The target is a DUF3710 domain-containing protein from a Pseudonocardiales bacterium.

Target sequence: MFGRRRRQRHELVDGAFLDEEPAGGDEIRGEDAALVEGPYDAADAPVDDRPRLDLGSLRLLVPEGAQLQVEVDRGGPVRAVHLVVPQGQITVTAYAAPRSGGLWAAVARELAGQLRSDGARIGLHAGEWGREISAVTPDAVLRFLGVDGPRWMLRGVAAGSQAQADALAEALRDVVRATVVVRGPDPLPVRSALPLQLPEPLAEQLEQAAPQAKQGARAQPVARITQRGRRPGTARP

Starting nanobody, numbered sequentially along the chain: DVQLQASGGGSVQAGGSLRLSCVASQNVGPFFIMGWYRQVPGSQRERVALILAFRTFLAGSVEGRFTISRDNAKNSIYLQMNNLKPEDSAVYYCRAFDLGSYWGQGTQVTVSS

Modelled complex:
């Protein structure tokens, strides 16, 4: 069961007339009552025609104006996808999780303890899906959140400046809320990342643009890809 | 569990260079905080360098002399140590930090005057 928030409905009701309103309505609130926010398991994802980028284990709705950065292993699979937004950088990762749930709570507790032992200044926040963690280091503010789902846990991490920390956290929640997780049937060790794949057109674009990183003398293979008619700069490491 | 293997320590004269390597046993994720710490006997471990996705941080005492880098294809980070000084002598540990915290075994660096 996902820990989604439900809206208060009492602001829309005139208490003096509840019993006298037309039956056509349990009010005109079907949109609100039917609205289920994510993140979604693939089995429960709405058919909403939103243009999510299909990355195999994740379907991401890329925010307007965001730049997509892809980490790939040499000749290998996609390692990670990052969203560069005006507020900072966002990464979401799905992990294999037990059917019993509770993985994010355990991970968050361990993470908070480890950050404290490293001397980071942390904050603990109640979020819409559970505990969120902020960490302040001399060079960045980090925000962590997680969502337990069926046999998966979706973790979001954002990094940015302290001045934009609140906006960054909200941007992170917006990305997570729109995300669909595709666990698949294959057994995987708990806490292992679910595999990512690029859509074939983007994979071909990356192969044509990427230098030969296999030789090890080059920079890390990080490419910039946009899924809409925007053209990234030359994607060279 | 992620396991870290640090290597590349050794003995060198002051002014010399060494390169430390730290290899993770599996893909440690995209926002994995990795870094190098060092410890002189009787003291607490001190942070030397961190790498966080695309950003790096260096302790003031090593800035301009040390460089941290990452090779994601090899699940590795490196510490290039140039212009070494006797006060850089310590056991150096790598650390990876994502869903949990993992420490490598130390590698000894000894800088003779």
């Amino acid at each position: 069961m996902f820990g989604r928030r439900r809206r208060q409905r009492h602001e829309l009701v005139d208490g003096a007339f509840l019993d006298e309103e037309p039956a056509g309505g349990d009010e005109i609130r079907g949109e609100d009552a039917a609205l289920v926010e994510g993140p979604y398991d693939a089995a429960d994802a709405p058919v909403d025609d939103r243009p999510r980028l299909d990355l195999g284990s994740l379907r991401l709705l890329v925010p307007e104006g965001a730049q997509l950065q892809v980490e790939v292993d040499r000749g290998g699979p996609v390692r990670a996808v990052h969203l560069v937004v005006p507020q900072g950088q966002i990464t979401v990762t799905a992990y294999a999780a037990p059917r019993s749930g509770g993985l994010w709570a355990a991970v968050a507790r361990e993470l908070a303890g480890q950050l404290r032992s490293d001397g980071a200044r942390i904050g603990l926040h109640a979020g819409e899906w559970g505990r969120e963690i902020s960490a302040v280091t001399p060079d960045a503010v980090l925000r962590f959140l997680g969502v337990d789902g069926p046999r998966w846990m979706l973790r979001g991490v954002a990094a940015g400046s302290q001045a934009q920390a609140d906006a960054l956290a909200e941007a992170l929640r917006d990305v997570v809320r729109a995300t669909v997780v595709v666990r698949g049937p294959d057994p995987l060790p708990v806490r292992s990342a679910l595999p990512l794949q690029l859509p074939e057109p983007l994979a071909e674009q990356l192969e044509q643009a990427a230098p030969q990183a296999k030789q090890g003398a080059r920079a890390q293979p990080v490419a910039r890809i946009t899924q809409r008619g925007r053209r990234p700069g030359t994607a060279r490491p | 569990d992620v396991q870290l293997q640090a290597s590349g320590g050794g003995s060198v004269q002051a002014g010399g260079s060494l390169r430390l390597s730290c290899v993770a046993s599996q893909n440690v994720g995209p926002f994995f905080i990795m870094g190098w710490y060092r410890q002189v006997p009787g003291s607490q471990r001190e942070r030397v360098a961190l790498i966080l996705a695309f950003r790096t941080f260096l302790a003031g005492s090593v800035e301009g002399r040390f460089t941290i880098s990452r090779d994601n294809a090899k699940n590795s980070i490196y510490l290039q140590m140039n212009n070494l000084k006797p006060e850089d002598s310590a056991v150096y540990y790598c650390r990876a930090f994502d869903l949990g915290s993992y420490w490598g075994q130390g590698t000894q660096v000894t800088v003779s005057s």

Nothing here is measured in an experiment: every structure and every effect on binding is a computational prediction.

## Mutant 1

Is F54->L with G100->D a neutral change as far as binding goes?

Prediction: No, it is highly beneficial.

The starting design has no reliable docked position, so there are no old contacts to compare. Now L54 in CDR2 rests against target Q89 and hydrogen-bonds to it through the backbone. D100 in CDR3 forms a salt bridge with target R191, despite the like charge of target E110 nearby. Anchoring two loops may be what settles the complex. This mutant becomes the baseline, the best design so far, on which further swaps are made.

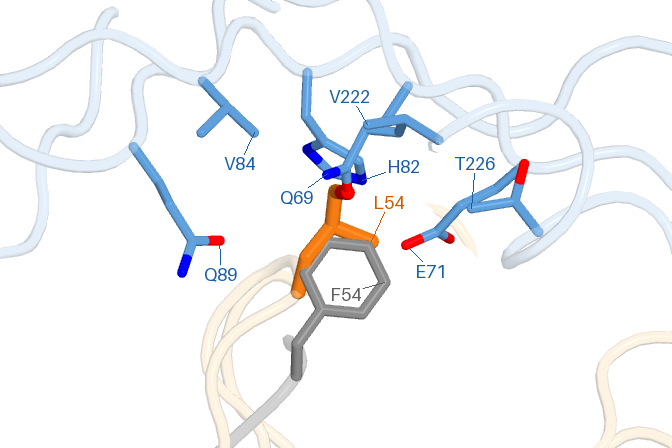
F54->L near target H82 and Q89, with the old side chain gray, the new one orange and target residues blue. These views use one predicted model apiece and draw its polar contacts as dashes; the description keeps to bonds found in a majority of the models.

## Mutant 2

In the model, do P30->Q and R55->I tighten or loosen the complex?

Prediction: They loosen it.

In CDR1, Q30 only grazes the target around R79, as the proline did. In CDR2, R55 lay against target A159, whereas I55 lies against target Q89, and the binder shifts. These contacts offer no clear cause for the loss. The baseline stays.

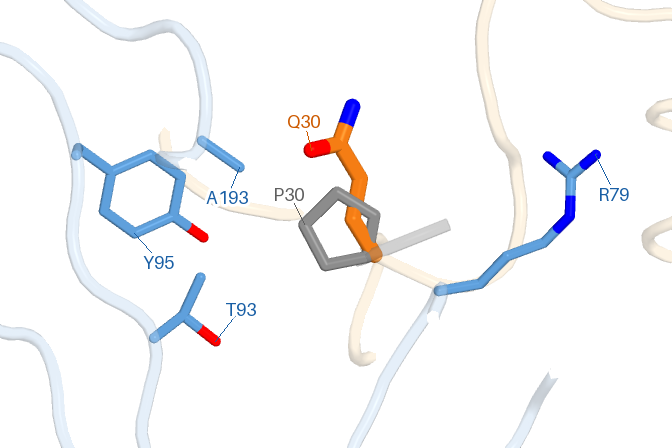
P30->Q with target R79, T93, Y95 and A193.

## Mutant 3

Do A53->L and S101->N reduce binding to the target?

Prediction: No, they increase it greatly.

A53 in CDR2 hardly reached target Q89; leucine packs against both Q89 and V157 on the target's strands. In CDR3, S101 only brushed the target's helical Q114, while asparagine packs and hydrogen-bonds there. Both longer side chains seem to close gaps. As the pose shifts, binder F32 meets target L111, and framework R47 trades a hydrogen bond to target D118's backbone for a salt bridge with target D139. Both swaps join the baseline.

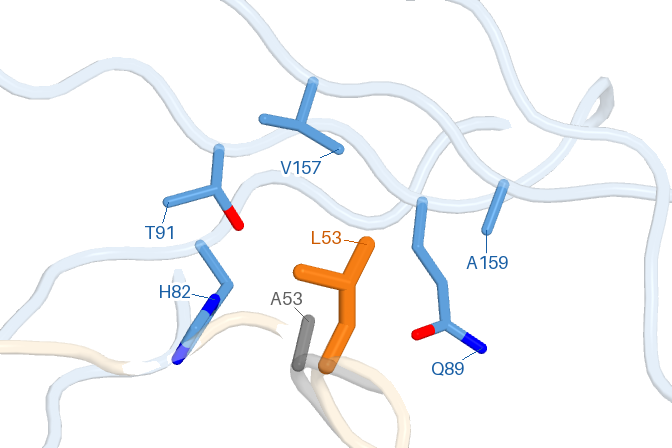
A53->L with target Q89, V157 and nearby residues.

## Mutant 4

Do G29->A, F32->W and F57->S favour binding or disfavour it?

Prediction: They strongly disfavour it.

In CDR1, F32 packed against target L111 and F144, but W32 finds no lasting contact, and A29 only skims the surface. In CDR2, position 57 moves from target D139 to T137. The shifted binder gains some CDR1 packing but loses R47's salt bridge and L54's contacts with target Q69 and H82. Those losses plausibly outweigh the gains. No swap is kept.

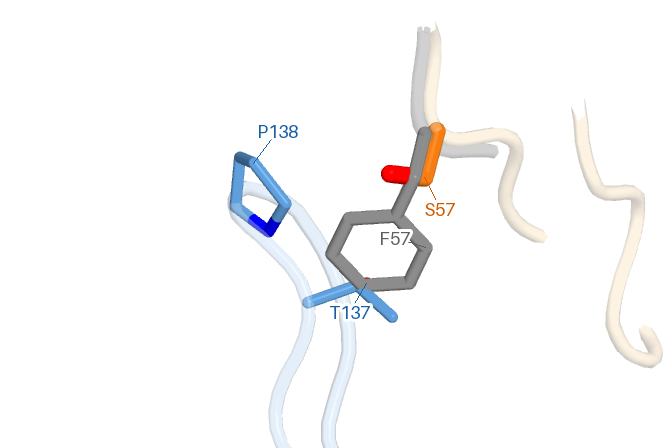
F57->S near target T137 and P138, with the old binder laid onto the new pose.

## Mutant 5

Is the combination G29->A, M34->V and F57->S neutral for binding?

Prediction: No, it is beneficial.

A29 packs against target R79, which glycine scarcely touched. S57 keeps phenylalanine's contact with target D139 and adds a hydrogen bond, as suits a hydroxyl beside a carboxylate. Neither residue at 34 touches the target steadily. The pose shifts, bringing binder L53 onto target A158 and A159.

Two of these swaps also appear in mutant 4, so the difference lies in keeping F32, adding V34, or both. All three enter the baseline.

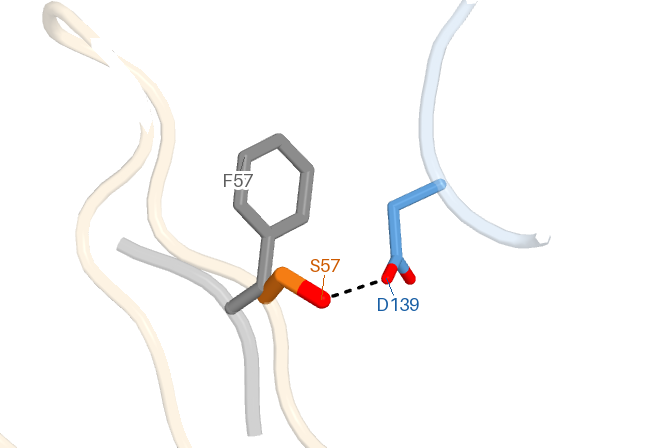
F57->S beside target D139.

## Mutant 6

Does the modelled complex tighten or loosen with F97->H and D98->L?

Prediction: It loosens considerably.

Both positions are in CDR3. F97 covered target L111, Q114 and L115; histidine hydrogen-bonds to Q114 but leaves both leucines. L98 keeps a backbone hydrogen bond to target R155, but cannot reproduce aspartate's salt bridge to it or hydrogen bond to target Y95. The likely problem is mismatched chemistry: a polar ring at a greasy patch and a hydrocarbon beside a charge. The baseline stands.

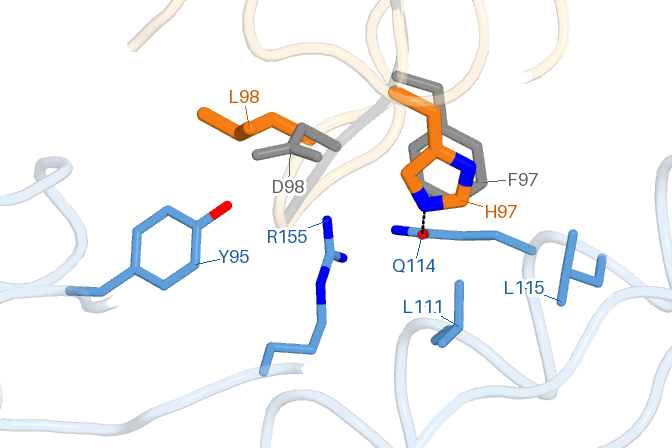
F97->H and D98->L with target Y95, L111, Q114, L115 and R155.

## Mutant 7

Do P30->I, F32->W and N101->D reduce binding?

Prediction: No, binding holds about level.

Position 30 moves from target A80 to T93. W32 keeps phenylalanine's contacts with target F144 and V157 and exchanges L111 for L142, so tryptophan can fit here, unlike in mutant 4. D101 packs and hydrogen-bonds with target Q114 just as asparagine did. These look like even trades, and the baseline is unchanged.

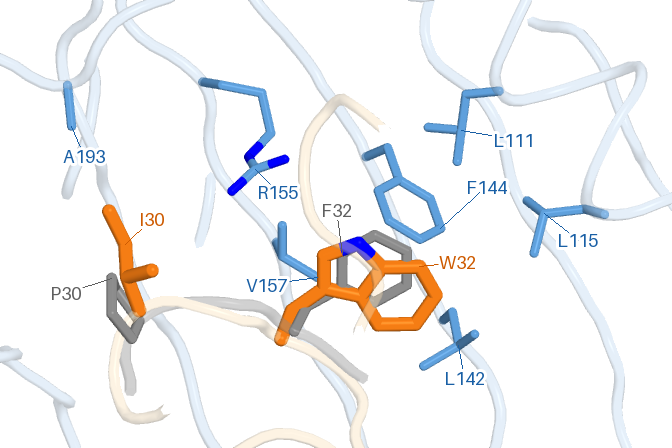
F32->W and P30->I with target L111, L142, F144, V157 and A193.

## Mutant 8

Is binding favoured or disfavoured by L52->Y, L54->T and N101->S?

Prediction: It is disfavoured.

In CDR2, Y52 keeps leucine's contact with target L142 and adds T137, while T54 replaces packing on target Q89 with an extra hydrogen bond. S101 gives up asparagine's hydrogen bond to target Q114. Binder L53 also leaves target A158 and A159. New polar contacts, including framework Y37 with target D118, apparently fail to repay these losses. The swaps are dropped.

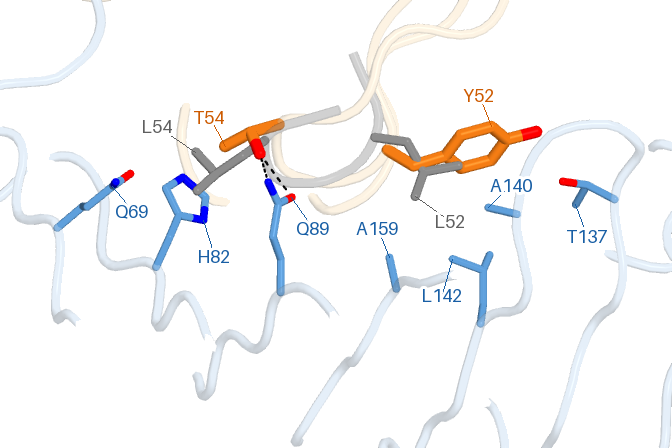
L54->T and L52->Y with target H82, Q89, T137 and L142.

## Mutant 9

Are L53->V, R95->Y and F97->M together a neutral change for binding?

Prediction: No, they are highly detrimental.

The shorter V53 retains target Q89 and A159 but loses V157 and A158. In CDR3, tyrosine at 95 forfeits arginine's salt bridge with target D118, and M97 no longer reaches target L115 as phenylalanine did. Binder D98 also loses its salt bridge with target R155. With so much weakened at once, no single swap can be blamed. The baseline remains.

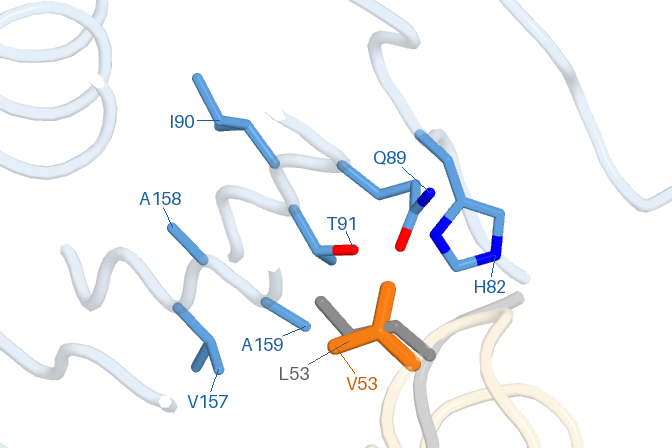
L53->V with target Q89, V157, A158 and A159.

## Mutant 10

Do L53->S and R95->K make the computed complex tighter or looser?

Prediction: Much looser.

K95 preserves arginine's salt bridge with target D118. S53, however, exchanges leucine's packing across target Q89, V157, A158 and A159 for a hydrogen bond to Q89. That lost nonpolar coverage is the likelier cause, although lysine is not tested alone. Neither swap is carried forward.

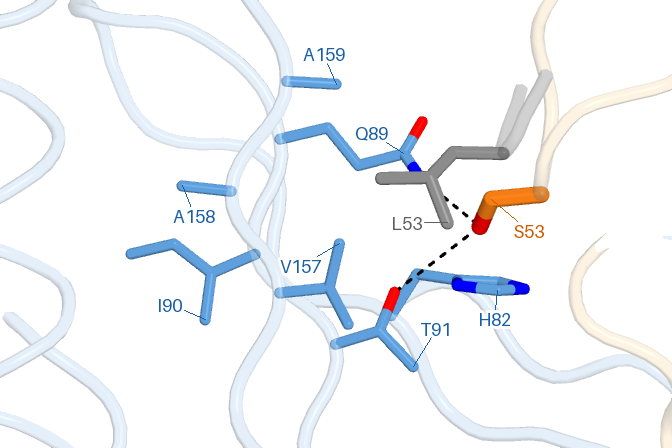
L53->S with target Q89, V157, A158 and A159.

## Mutant 11

Is binding reduced by N27->E, A29->D and P30->M?

Prediction: Yes, it is reduced.

All three lie in CDR1. E27 gains a salt bridge with target R79 but loses asparagine's hydrogen bonds to its side chain and backbone. D29 still packs on R79, as alanine did, but brings negative charge near target E71. M30 leaves target A80 for A193, and binder L53 loses much of its packing. Repulsion and lost fit may outweigh the new charge pair. We keep the baseline.

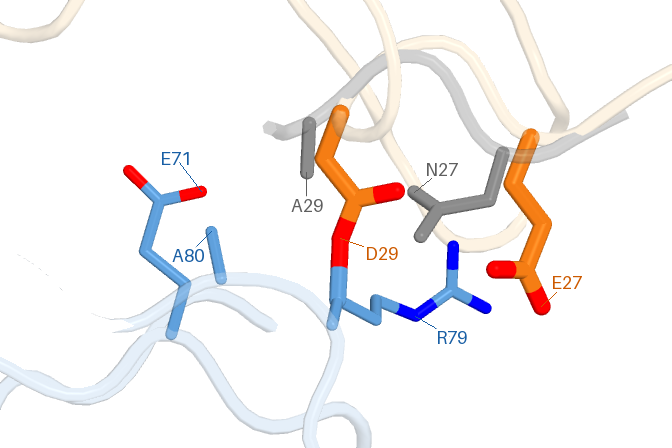
A29->D and N27->E with target E71, R79 and A80.

## Mutant 12

Do F32->W, T56->P and L58->Y work for binding or against it?

Prediction: They work for it.

W32 again trades target L111 for L142 while holding F144 and V157. In CDR2, position 56 has no stable target contact before or after, and Y58 only brushes target D139, like the leucine it replaces. Binder L53 gains target H82 and loses V157. The contacts do not readily explain the improvement; proline may help by stiffening the loop. All three swaps pass into the baseline.

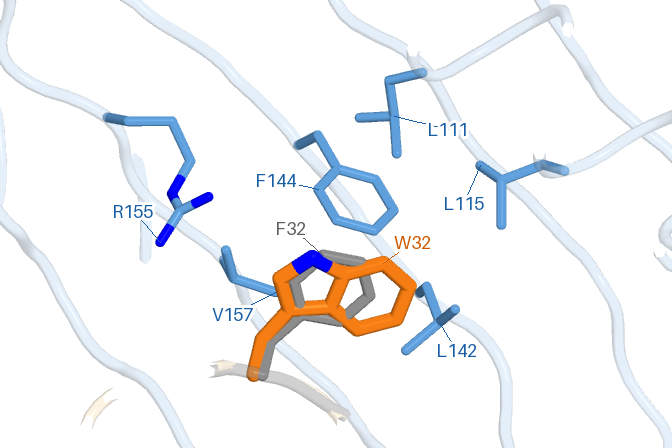
F32->W with target L111, L142, F144 and V157.

## Mutant 13

Does binding stay the same with P30->T, L53->F and D100->S?

Prediction: No, it weakens sharply.

T30 sits on target A80, as proline did. F53 keeps much of leucine's footprint, gaining target V157 but losing I90 and A158. S100 escapes the like charge of target E110, yet gives up the salt bridge with target R191. Losing that bridge may be costly, and the rigid ring may fit less well than leucine. The baseline is retained.

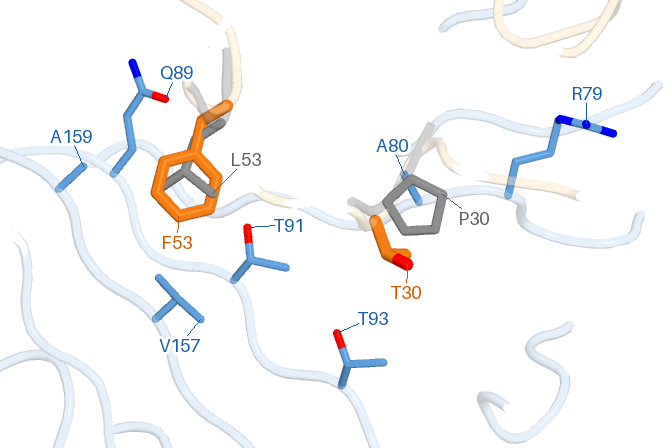
L53->F and P30->T with target A80, Q89, T91, V157 and A159.

## Mutant 14

In the model, do L52->P, Y58->H and F97->W tighten or loosen the complex?

Prediction: They loosen it greatly.

P52 abandons leucine's contact with target L142, and H58 stays as peripheral as tyrosine. W97 adds target L115 to phenylalanine's L111 and Q114. Meanwhile, binder L53 comes away from target H82 and T91. Proline, which restricts the backbone and has no amide hydrogen, may distort CDR2 here and mask any benefit from tryptophan. None is adopted.

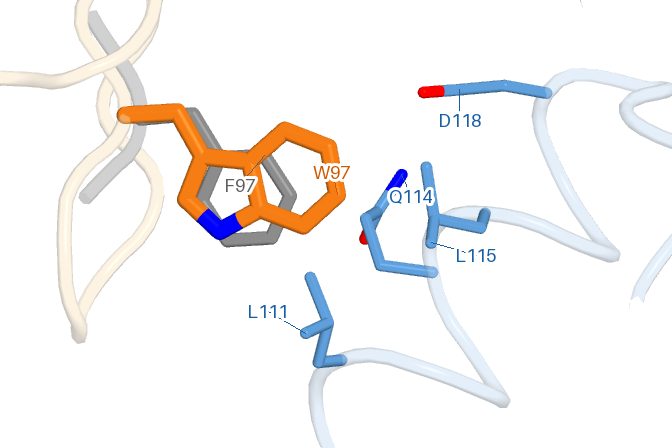
F97->W with target L111, Q114, L115 and D118.

## Mutant 15

Do Y58->R and L99->Y reduce binding?

Prediction: Yes, by a wide margin.

R58 loses even tyrosine's light contact with target D139. In CDR3, L99 nestled among target Y95, V107, M153, R155 and R191; tyrosine there loses M153 and R155. Binder L52 also leaves target L142. The pocket probably suits a compact, branched side chain better than a long ring with a polar tip. The baseline holds.

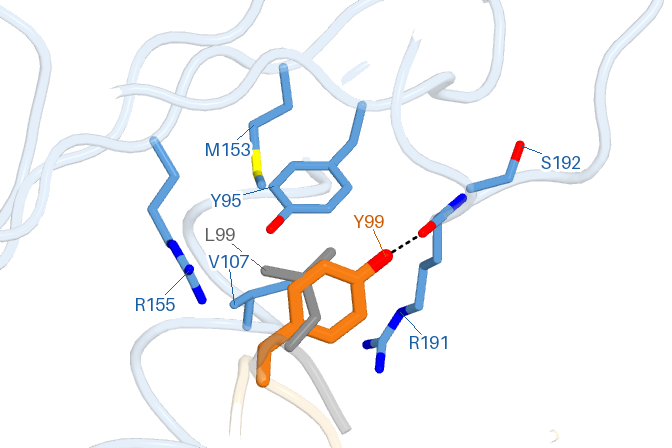
L99->Y with target Y95, V107, M153, R155 and R191.

## Mutant 16

Do P30->I, L54->G and D100->G favour binding or disfavour it?

Prediction: They disfavour it heavily.

The binder no longer docks reliably, so its new contacts are unknown. Previously, P30 rested on target A80, L54 on target H82 and Q89, and D100 paired with target R191. Since I30 is tolerated in mutant 7, suspicion falls on the glycines, which remove both side chains introduced in mutant 1. The swaps are discarded.

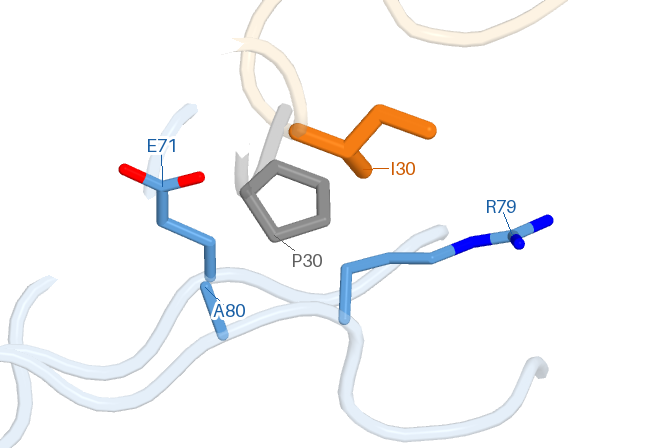
P30->I near target E71, R79 and A80.

## What this target wants

The best design overall is mutant 12, predicted to bind far better than the start, with a confidently modelled interface. It carries G29->A, F32->W, M34->V, A53->L, F54->L, T56->P, F57->S, L58->Y, G100->D and S101->N.

Its sequence: DVQLQASGGGSVQAGGSLRLSCVASQNVAPFWIVGWYRQVPGSQRERVALILLLRPSYAGSVEGRFTISRDNAKNSIYLQMNNLKPEDSAVYYCRAFDLDNYWGQGTQVTVSS

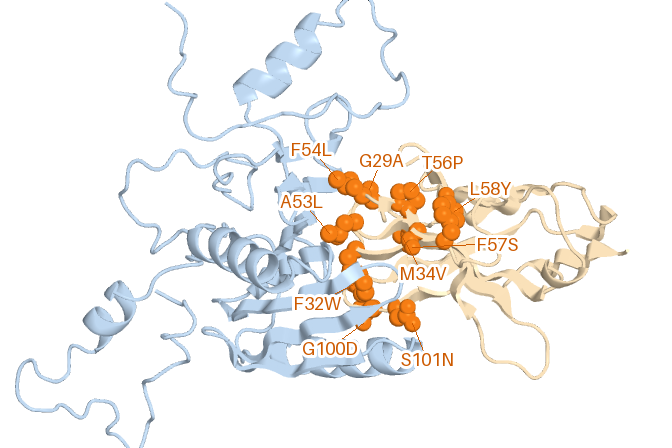
The whole final complex, with the target pale blue, the binder pale orange and side chains that differ from the start as orange spheres.

Because swaps come in groups, preferences at single positions are inferences. On the target's strands, the predictions favour nonpolar packing: leucines at binder 52, 53 and 54, covering target L142 and the surface around H82, Q89 and A159, and an aromatic at 32 against target F144 and V157. In CDR3, they favour F97 against the target helix at L111, and L99 in the pocket by target V107 and M153.

Around that packing, they favour matched charges: binder R95 with target D118, D98 with target R155, D100 with target R191, and framework R47 with target D139. Hydrogen-bonding side chains suit binder 57, facing target D139, and 101, facing target Q114, where asparagine or aspartate reaches better than serine. Uncharged N27, A29 and P30 hold CDR1 against target R79 and A80.

The predictions argue against shrinking L53 or L54, putting rings at 53 or 99 or proline at 52, removing the CDR3 charges, and placing an acid near target E71. An added hydrogen bond or salt bridge seems a poor exchange when it costs existing packing.